The binder, a nanobody, covered a patch of helix, loop and a little strand on the Shiga toxin A subunit from Rouxiella aceris. This surface mixed hydrophobic and aromatic side chains with acidic ones. All structures and binding outcomes described here came from computation, and none was measured.

Target sequence: MKIMMILFLTGISFNSLAVKNSPCAVVGSADIDLMHAMRYDWGTNDDQDIIKSKTKITLIDNQPVSKLLAEQMAKKAIENLDYDDFEGMKNAFMEYNPRNLIVRYSFVNKEGKENILIGSSIVNDEECSVTFNGYITVKREF

Starting nanobody sequence: DVQLQESGGGLVQAGGSLRLSCAASGSISRFLLVGWWRQAPGKEREFVARISRRGGTKLADSVKGRFTISIDSAENTLALQMNRLKPEDTAVYYCFAFRPRAYWGQGTQVTVSS

Backbone model:
Amino acid sequence: MKIMMILFLTGISFNSLAVKNSPCAVVGSADIDLMHAMRYDWGTNDDQDIIKSKTKITLIDNQPVSKLLAEQMAKKAIENLDYDDFEGMKNAFMEYNPRNLIVRYSFVNKEGKENILIGSSIVNDEECSVTFNGYITVKREF
Amino acid sequence: DVQLQESGGGLVQAGGSLRLSCAASGSISRFLLVGWWRQAPGKEREFVARISRRGGTKLADSVKGRFTISIDSAENTLALQMNRLKPEDTAVYYCFAFRPRAYWGQGTQVTVSS
Repeated sequence: MKIMMILFLTGISFNSLAVKNSPCAVVGSADIDLMHAMRYDWGTNDDQDIIKSKTKITLIDNQPVSKLLAEQMAKKAIENLDYDDFEGMKNAFMEYNPRNLIVRYSFVNKEGKENILIGSSIVNDEECSVTFNGYITVKREF
Repeated sequence: DVQLQESGGGLVQAGGSLRLSCAASGSISRFLLVGWWRQAPGKEREFVARISRRGGTKLADSVKGRFTISIDSAENTLALQMNRLKPEDTAVYYCFAFRPRAYWGQGTQVTVSS
């Protein structure tokens, strides 16, 4: 298991996928969505006590978004937006080399207590978090 | 990340007009949908108007014929022209954008006095 894979961009010139060259493409920005979940799904303000410098991030999986996954995400988005172009929505979820990242976050608060969550977040070459697909609570101490 | 900033709100007499603007930190033409939602005191946030990337518009029945939504690509802004305002249009108006991630502005107050 890799703890965190951050590719150094300085001093290296590659013709690489844009996903590889973006800080977001390695681990995404699911921390924002996970902290939002702690606040609004759990009904707490305890996300404010998280010490960001102690947050540990582990990329578990990185898969290209399939047409079926894009279709699934598009159906969910349409029911909330009254949007009349399903094919356009599906194609938008396929734009810019989208990847589904499965990321494990360890959040530590000021008391030294730990929450561990695993989140699914879609990223692409343009966005660090296109869609948050949800999370699993592995450990909760606050 | 995309930031949205509304402007143009204020106090206006019934029958008057206001023009709201929403500036986006990223290219507004890349969103699938941009629009306006509003929230009156004690009510849930409700849809007002949206425009899709293909240019299709939709307005809530309560504002049809009075409100017009548009995009100024040169200024990278979304606009809501509000005419013949009524006291029931009083609300905080939020800019909304979708790409497919949803983005919301902080809101601008519109108050319509009788």

Residues were numbered sequentially along each chain, not by an antibody scheme. Each variant made one substitution in the template, meaning the best design up to that point. The first template was the starting nanobody, which could not be placed reliably on the target.

## Variant 1: A102G

In the A102G variant, predicted recognition of the target was about the same. The substitution removed a methyl group from the binder's CDR3, which generally frees the backbone. Neither version had a trustworthy position on the target, so no contacts could be compared, and Ala102 stayed.

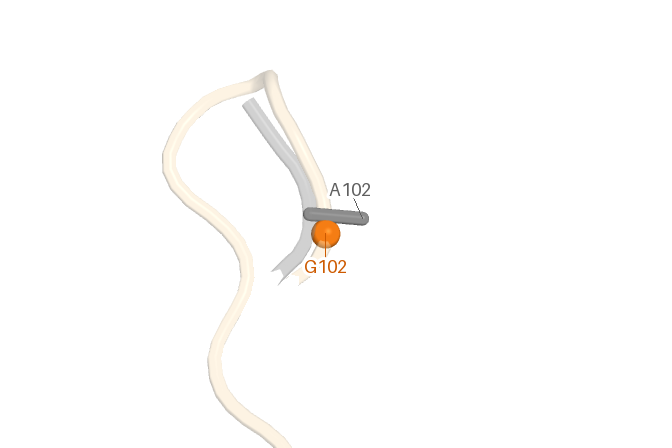
A102G, with no target residue near enough to draw; close-ups show the old side chain in gray, the new one in orange and target residues in blue. Each close-up shows one of several predicted models, with close polar atoms joined by dashes; the text follows the consensus of the predictions, so the two can differ.

## Variant 2: R99K

There was reason to expect that R99K made binding neither stronger nor weaker. Lysine kept the positive charge at this CDR3 position while replacing the broad guanidinium group with a compact amine. The binding mode remained uncertain, and the template was unchanged.

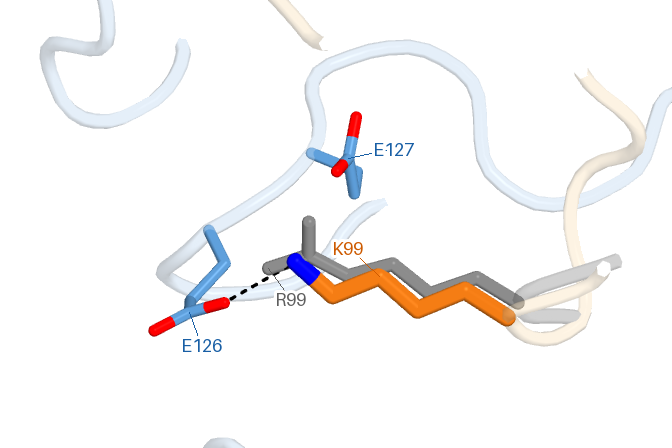
R99K beside target Glu126 and Glu127.

## Variant 3: R53I

What R53I did, basically, was leave modelled binding as it was. It exchanged a charged CDR2 side chain for a branched hydrophobic one, but Ile53 found no consistent partner on the target. The substitution was not kept.

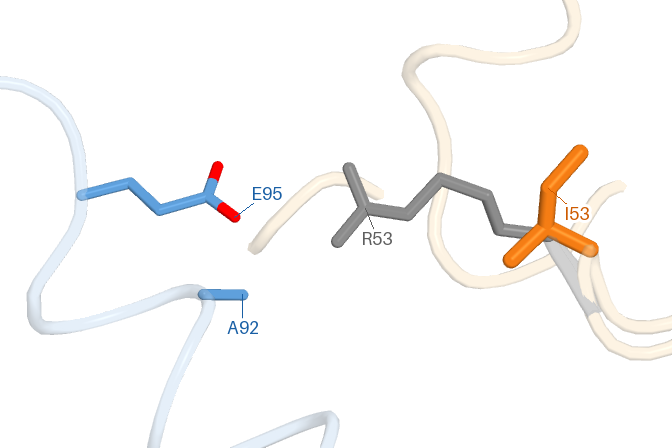
R53I with target Ala92 and Glu95.

## Variant 4: R50G

Given R50G, the binder was predicted to bind the target much as before. An entire CDR2 side chain was removed, but with the placement unresolved in both designs, its role could not be judged. Arg50 remained in the template.

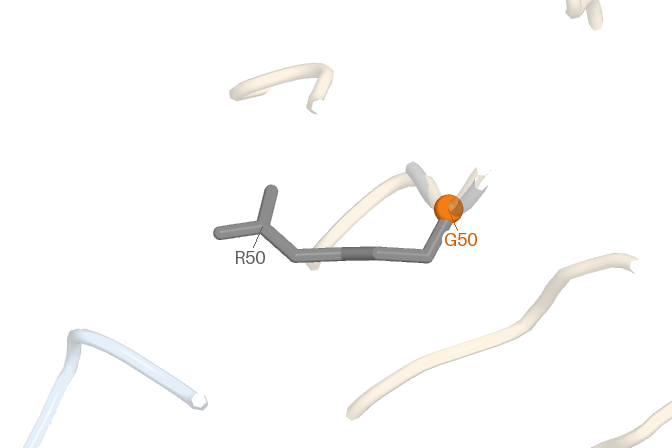
R50G, with the old binder laid onto the new pose and no target residue close enough to draw.

## Variant 5: L32S

Once L32S was in the sequence, computed affinity was essentially unchanged. A small polar serine replaced a hydrophobic leucine in CDR1 without settling the nanobody into a dependable orientation. The starting design remained the template.

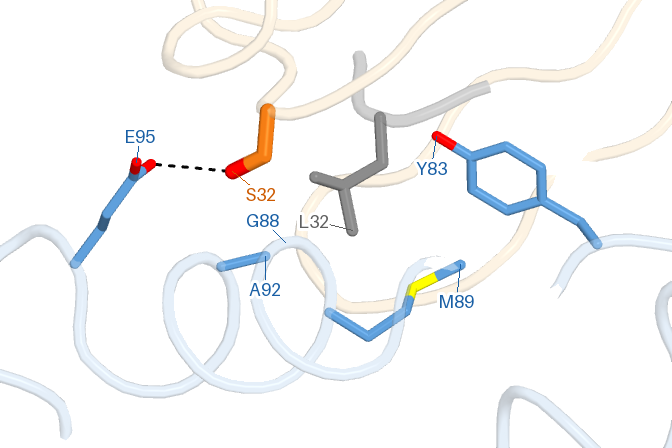
L32S among target Tyr83, Gly88, Met89, Ala92 and Glu95.

## Variant 6: R30F

Owing to R30F, the modelled complex strengthened. The arginine version had lacked a reliable placement, whereas Phe30, in CDR1, lay against target Tyr96, Glu126 and Glu127. An aromatic ring can rest on another ring and on the methylene groups of glutamates, which may explain why it suited this acidic spot better than a positive charge did. The variant became the template.

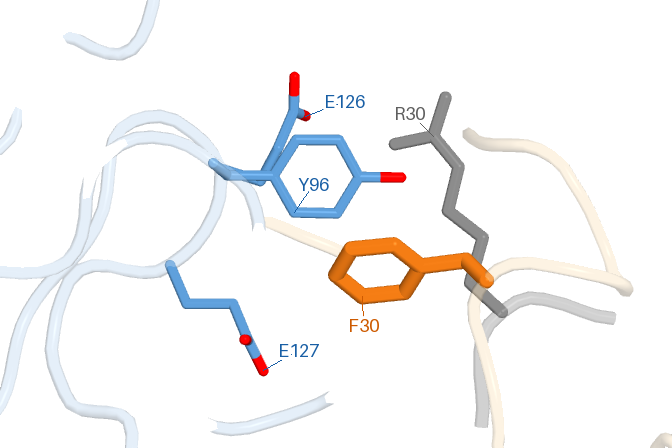
R30F beside target Tyr96, Glu126 and Glu127.

## Variant 7: P100A

In the P100A variant, predicted recognition of the target was better. Pro100, in CDR3, had nestled against target Met89, Ala92, Phe93 and Val130. Ala100 kept only the Phe93 and Val130 contacts, but its backbone formed a hydrogen bond to target Glu127.

Proline has no backbone NH to donate and alanine does, so the new bond plausibly outweighed the lost hydrophobic contact. P100A joined R30F in the template.

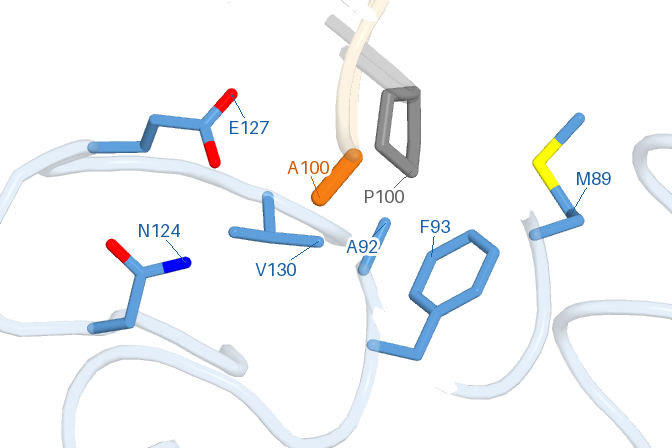
P100A with target Met89, Ala92, Phe93, Asn124, Glu127 and Val130.

## Variant 8: L33M

There was reason to expect that L33M made binding weaker. Leu33, in CDR1, had rested on target Tyr83, and the longer methionine reached target Leu81 as well. Elsewhere, binder Arg50 gained a salt bridge with target Asp82, but the backbone hydrogen bond from binder Ala100 to target Glu127 disappeared. That loss may have cost more than the added contacts returned. Leu33 was retained.

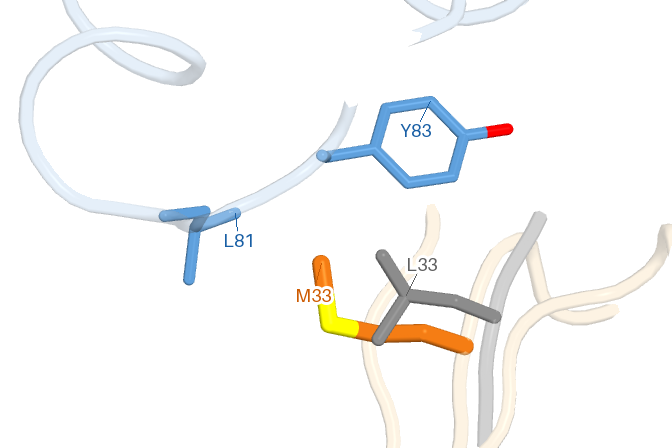
L33M beside target Leu81 and Tyr83.

## Variant 9: R54E

The net effect of R54E was to leave predicted binding about where it was. Arg54, in CDR2, had formed a salt bridge with target Asp85, and glutamate put a negative charge near that same aspartate. The contacts suggested a penalty and so did not explain the result, though solvent may have screened the pair. The template kept Arg54.

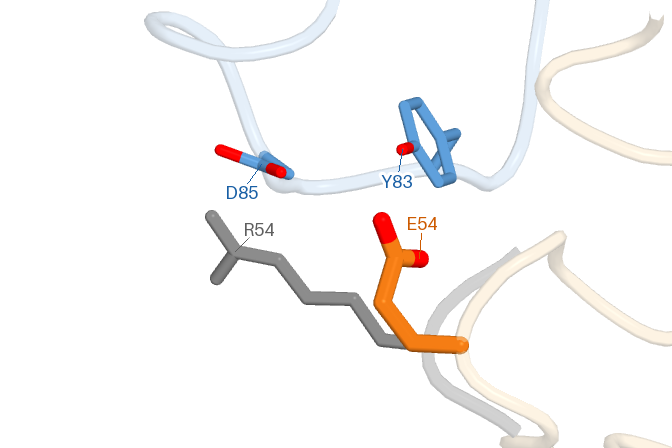
R54E with target Tyr83 and Asp85.

## Variant 10: R101Q

Given R101Q, the binder was expected to bind the target far worse. Arg101, in CDR3, had leaned on target Val130, and with glutamine there the nanobody could no longer be positioned with confidence. That contact alone hardly accounted for so large a drop. The shorter, neutral side chain may also have given up attraction to the acidic surface nearby. The substitution was discarded.

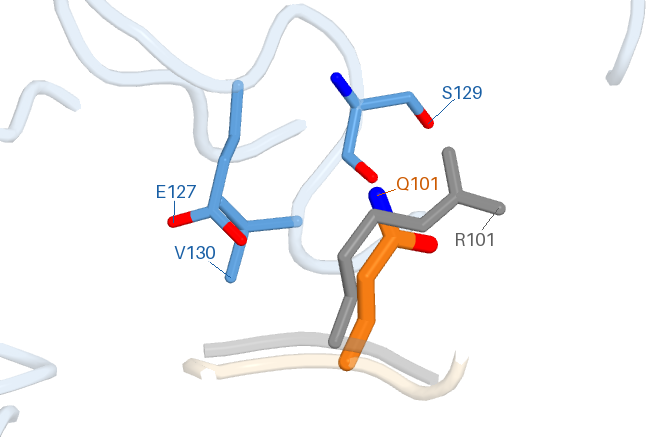
The R101Q variant laid onto the earlier design's pose, with target Glu127, Ser129 and Val130.

## Variant 11: F98R

Once F98R was in the sequence, computed affinity was higher. Phe98, in CDR3, had pressed against target Leu81 and Met89, while Arg98 only grazed these residues and target Ala77 and Phe93. Further along the loop, binder Ala100 gained contact with target Ala92, and the backbone of binder Arg101 formed a hydrogen bond to target Glu127.

Arginine was no obvious match for such hydrophobic neighbours, so the benefit perhaps came from a better seating of CDR3 as a whole. F98R was carried forward.

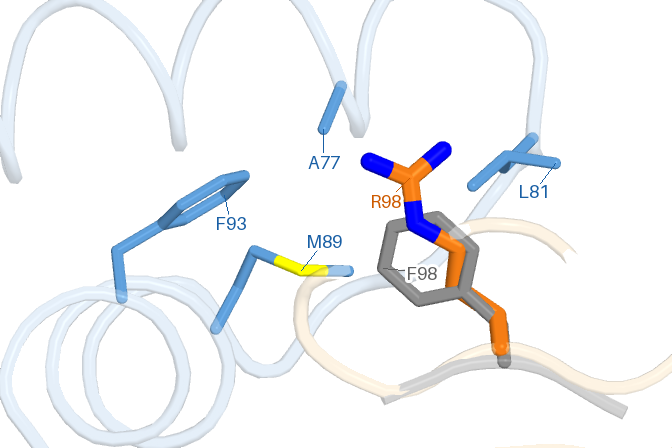
F98R among target Ala77, Leu81, Met89 and Phe93.

## Variant 12: R99K

Owing to R99K, now made in the R30F/F98R/P100A template, the predicted complex grew stronger. Binder Arg99 had lain against target Ala92, Tyr96 and Glu127, with a hydrogen bond to the Ala92 backbone and salt bridges to Glu95 and Glu127. Lys99 still touched Ala92 and paired with Glu95, but its other salt bridge went to Glu126.

The shift may have left target Glu127 freer to engage the CDR3 backbone. The same substitution had made little difference in the starting nanobody, which suggested that its value depended on an already seated loop. This variant became the template.

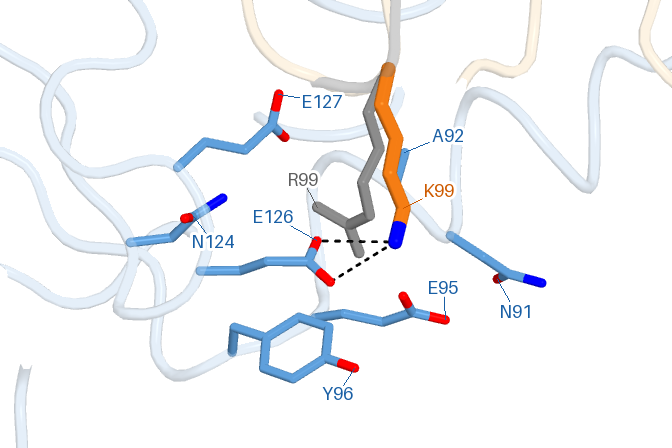
R99K with target Ala92, Glu95, Tyr96, Glu126, Glu127 and their neighbours.

## Variant 13: K99N

In the K99N variant, modelled recognition of the target was poorer. Short, neutral Asn99 lost the lysine's salt bridges to target Glu95 and Glu126 and merely brushed Met89 and Ala92. Binder Phe30 also came away from target Glu126 and Glu127, and binder Ala100 lost its backbone hydrogen bond to Glu127. A long, positive side chain at 99 thus appeared to steady the neighbouring contacts too. Lys99 stayed.

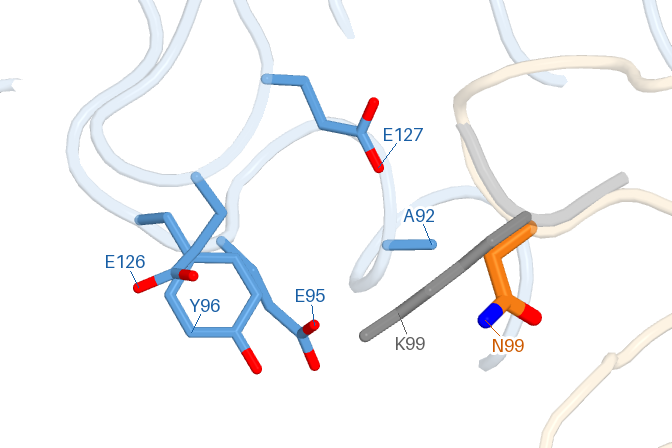
K99N with target Ala92, Glu95, Tyr96, Glu126 and Glu127.

## Variant 14: R101Y

There was reason to expect that R101Y made binding much weaker. In this template, binder Arg101 ran along target Glu127 and Val130 and donated hydrogen bonds to the target backbone at Glu127 and Ser129. Tyr101 kept the bond from its own backbone to Glu127 and lay on Ser129 and Val130, but the bonds to the target backbone were gone. Binder Ala100 also lost touch with Val130.

Since neither polar glutamine nor bulky tyrosine could stand in, the position probably depended on arginine's combination of reach, charge and hydrogen-bond donors. Arg101 was retained.

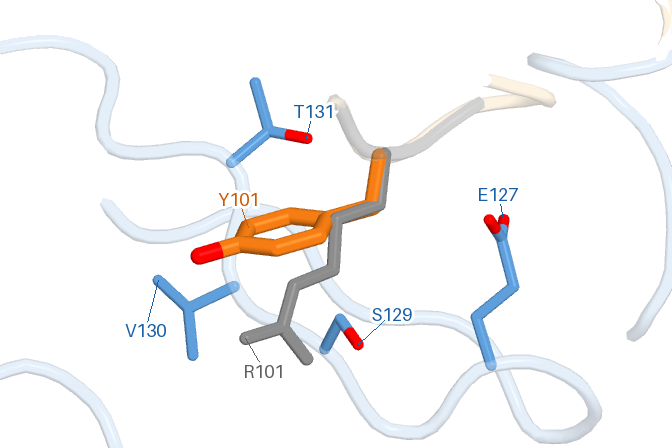
R101Y beside target Glu127, Ser129, Val130 and Thr131.

## Variant 15: F30Y

What F30Y did, basically, was leave predicted binding as it was. Binder Phe30 had rested on target Glu126 and Glu127. Tyr30 stayed against Glu126 and added a hydrogen bond to it, but no longer contacted Glu127. The trade seemed roughly even, consistent with the ring being the useful feature. The template kept Phe30.

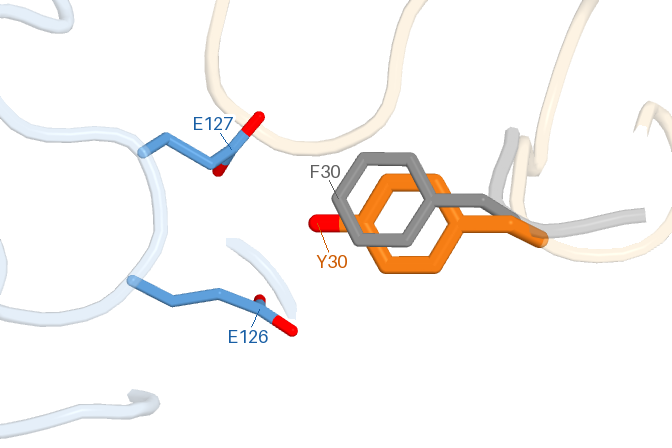
F30Y beside target Glu126 and Glu127.

## The final design and what the target wants

The best design was variant 12, carrying R30F/F98R/R99K/P100A. It was predicted to bind far better than the starting nanobody, and its interface was modelled with confidence.

Final nanobody sequence: DVQLQESGGGLVQAGGSLRLSCAASGSISFFLLVGWWRQAPGKEREFVARISRRGGTKLADSVKGRFTISIDSAENTLALQMNRLKPEDTAVYYCFARKARAYWGQGTQVTVSS

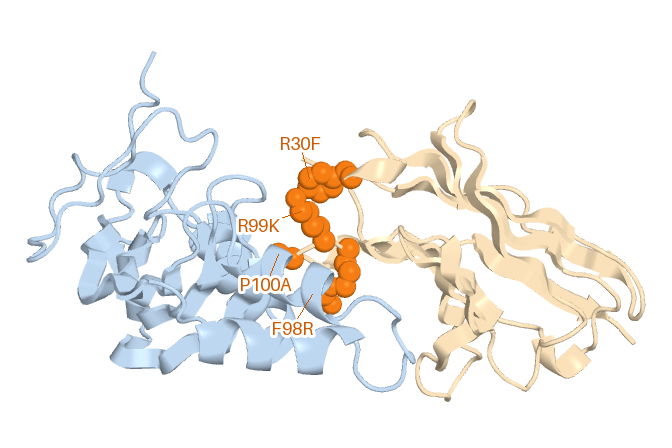
The whole final complex, with the target in pale blue, the binder in pale orange and the side chains that differ from the start as orange spheres.

The predictions favored a binder whose CDR3 sat closely against the target stretch from Glu126 to Val130. They preferred arginine at binder position 101 to bond with the target backbone, and alanine at 100, small and with a free backbone NH, to meet target Phe93, Val130 and Glu127. Lysine did best at 99, between target Glu95 and Glu126, and arginine outperformed phenylalanine at 98, possibly indirectly. In CDR1, position 30 favored an aromatic ring, either phenylalanine or tyrosine.

The target loop from Leu81 to Asp85 was covered by binder Leu32, Leu33, Trp37, Phe47, Arg50, Ser52, Arg54 and Lys58. This side was less explored, but the predictions preferred leucine to methionine at 33 and tolerated a charge reversal at 54.

Above all, the predictions disfavored replacing Arg101 with the neutral side chains tried. They also argued against a short neutral residue at 99, proline at 100, and contacts gained elsewhere at the expense of the hydrogen bond between the CDR3 backbone and target Glu127.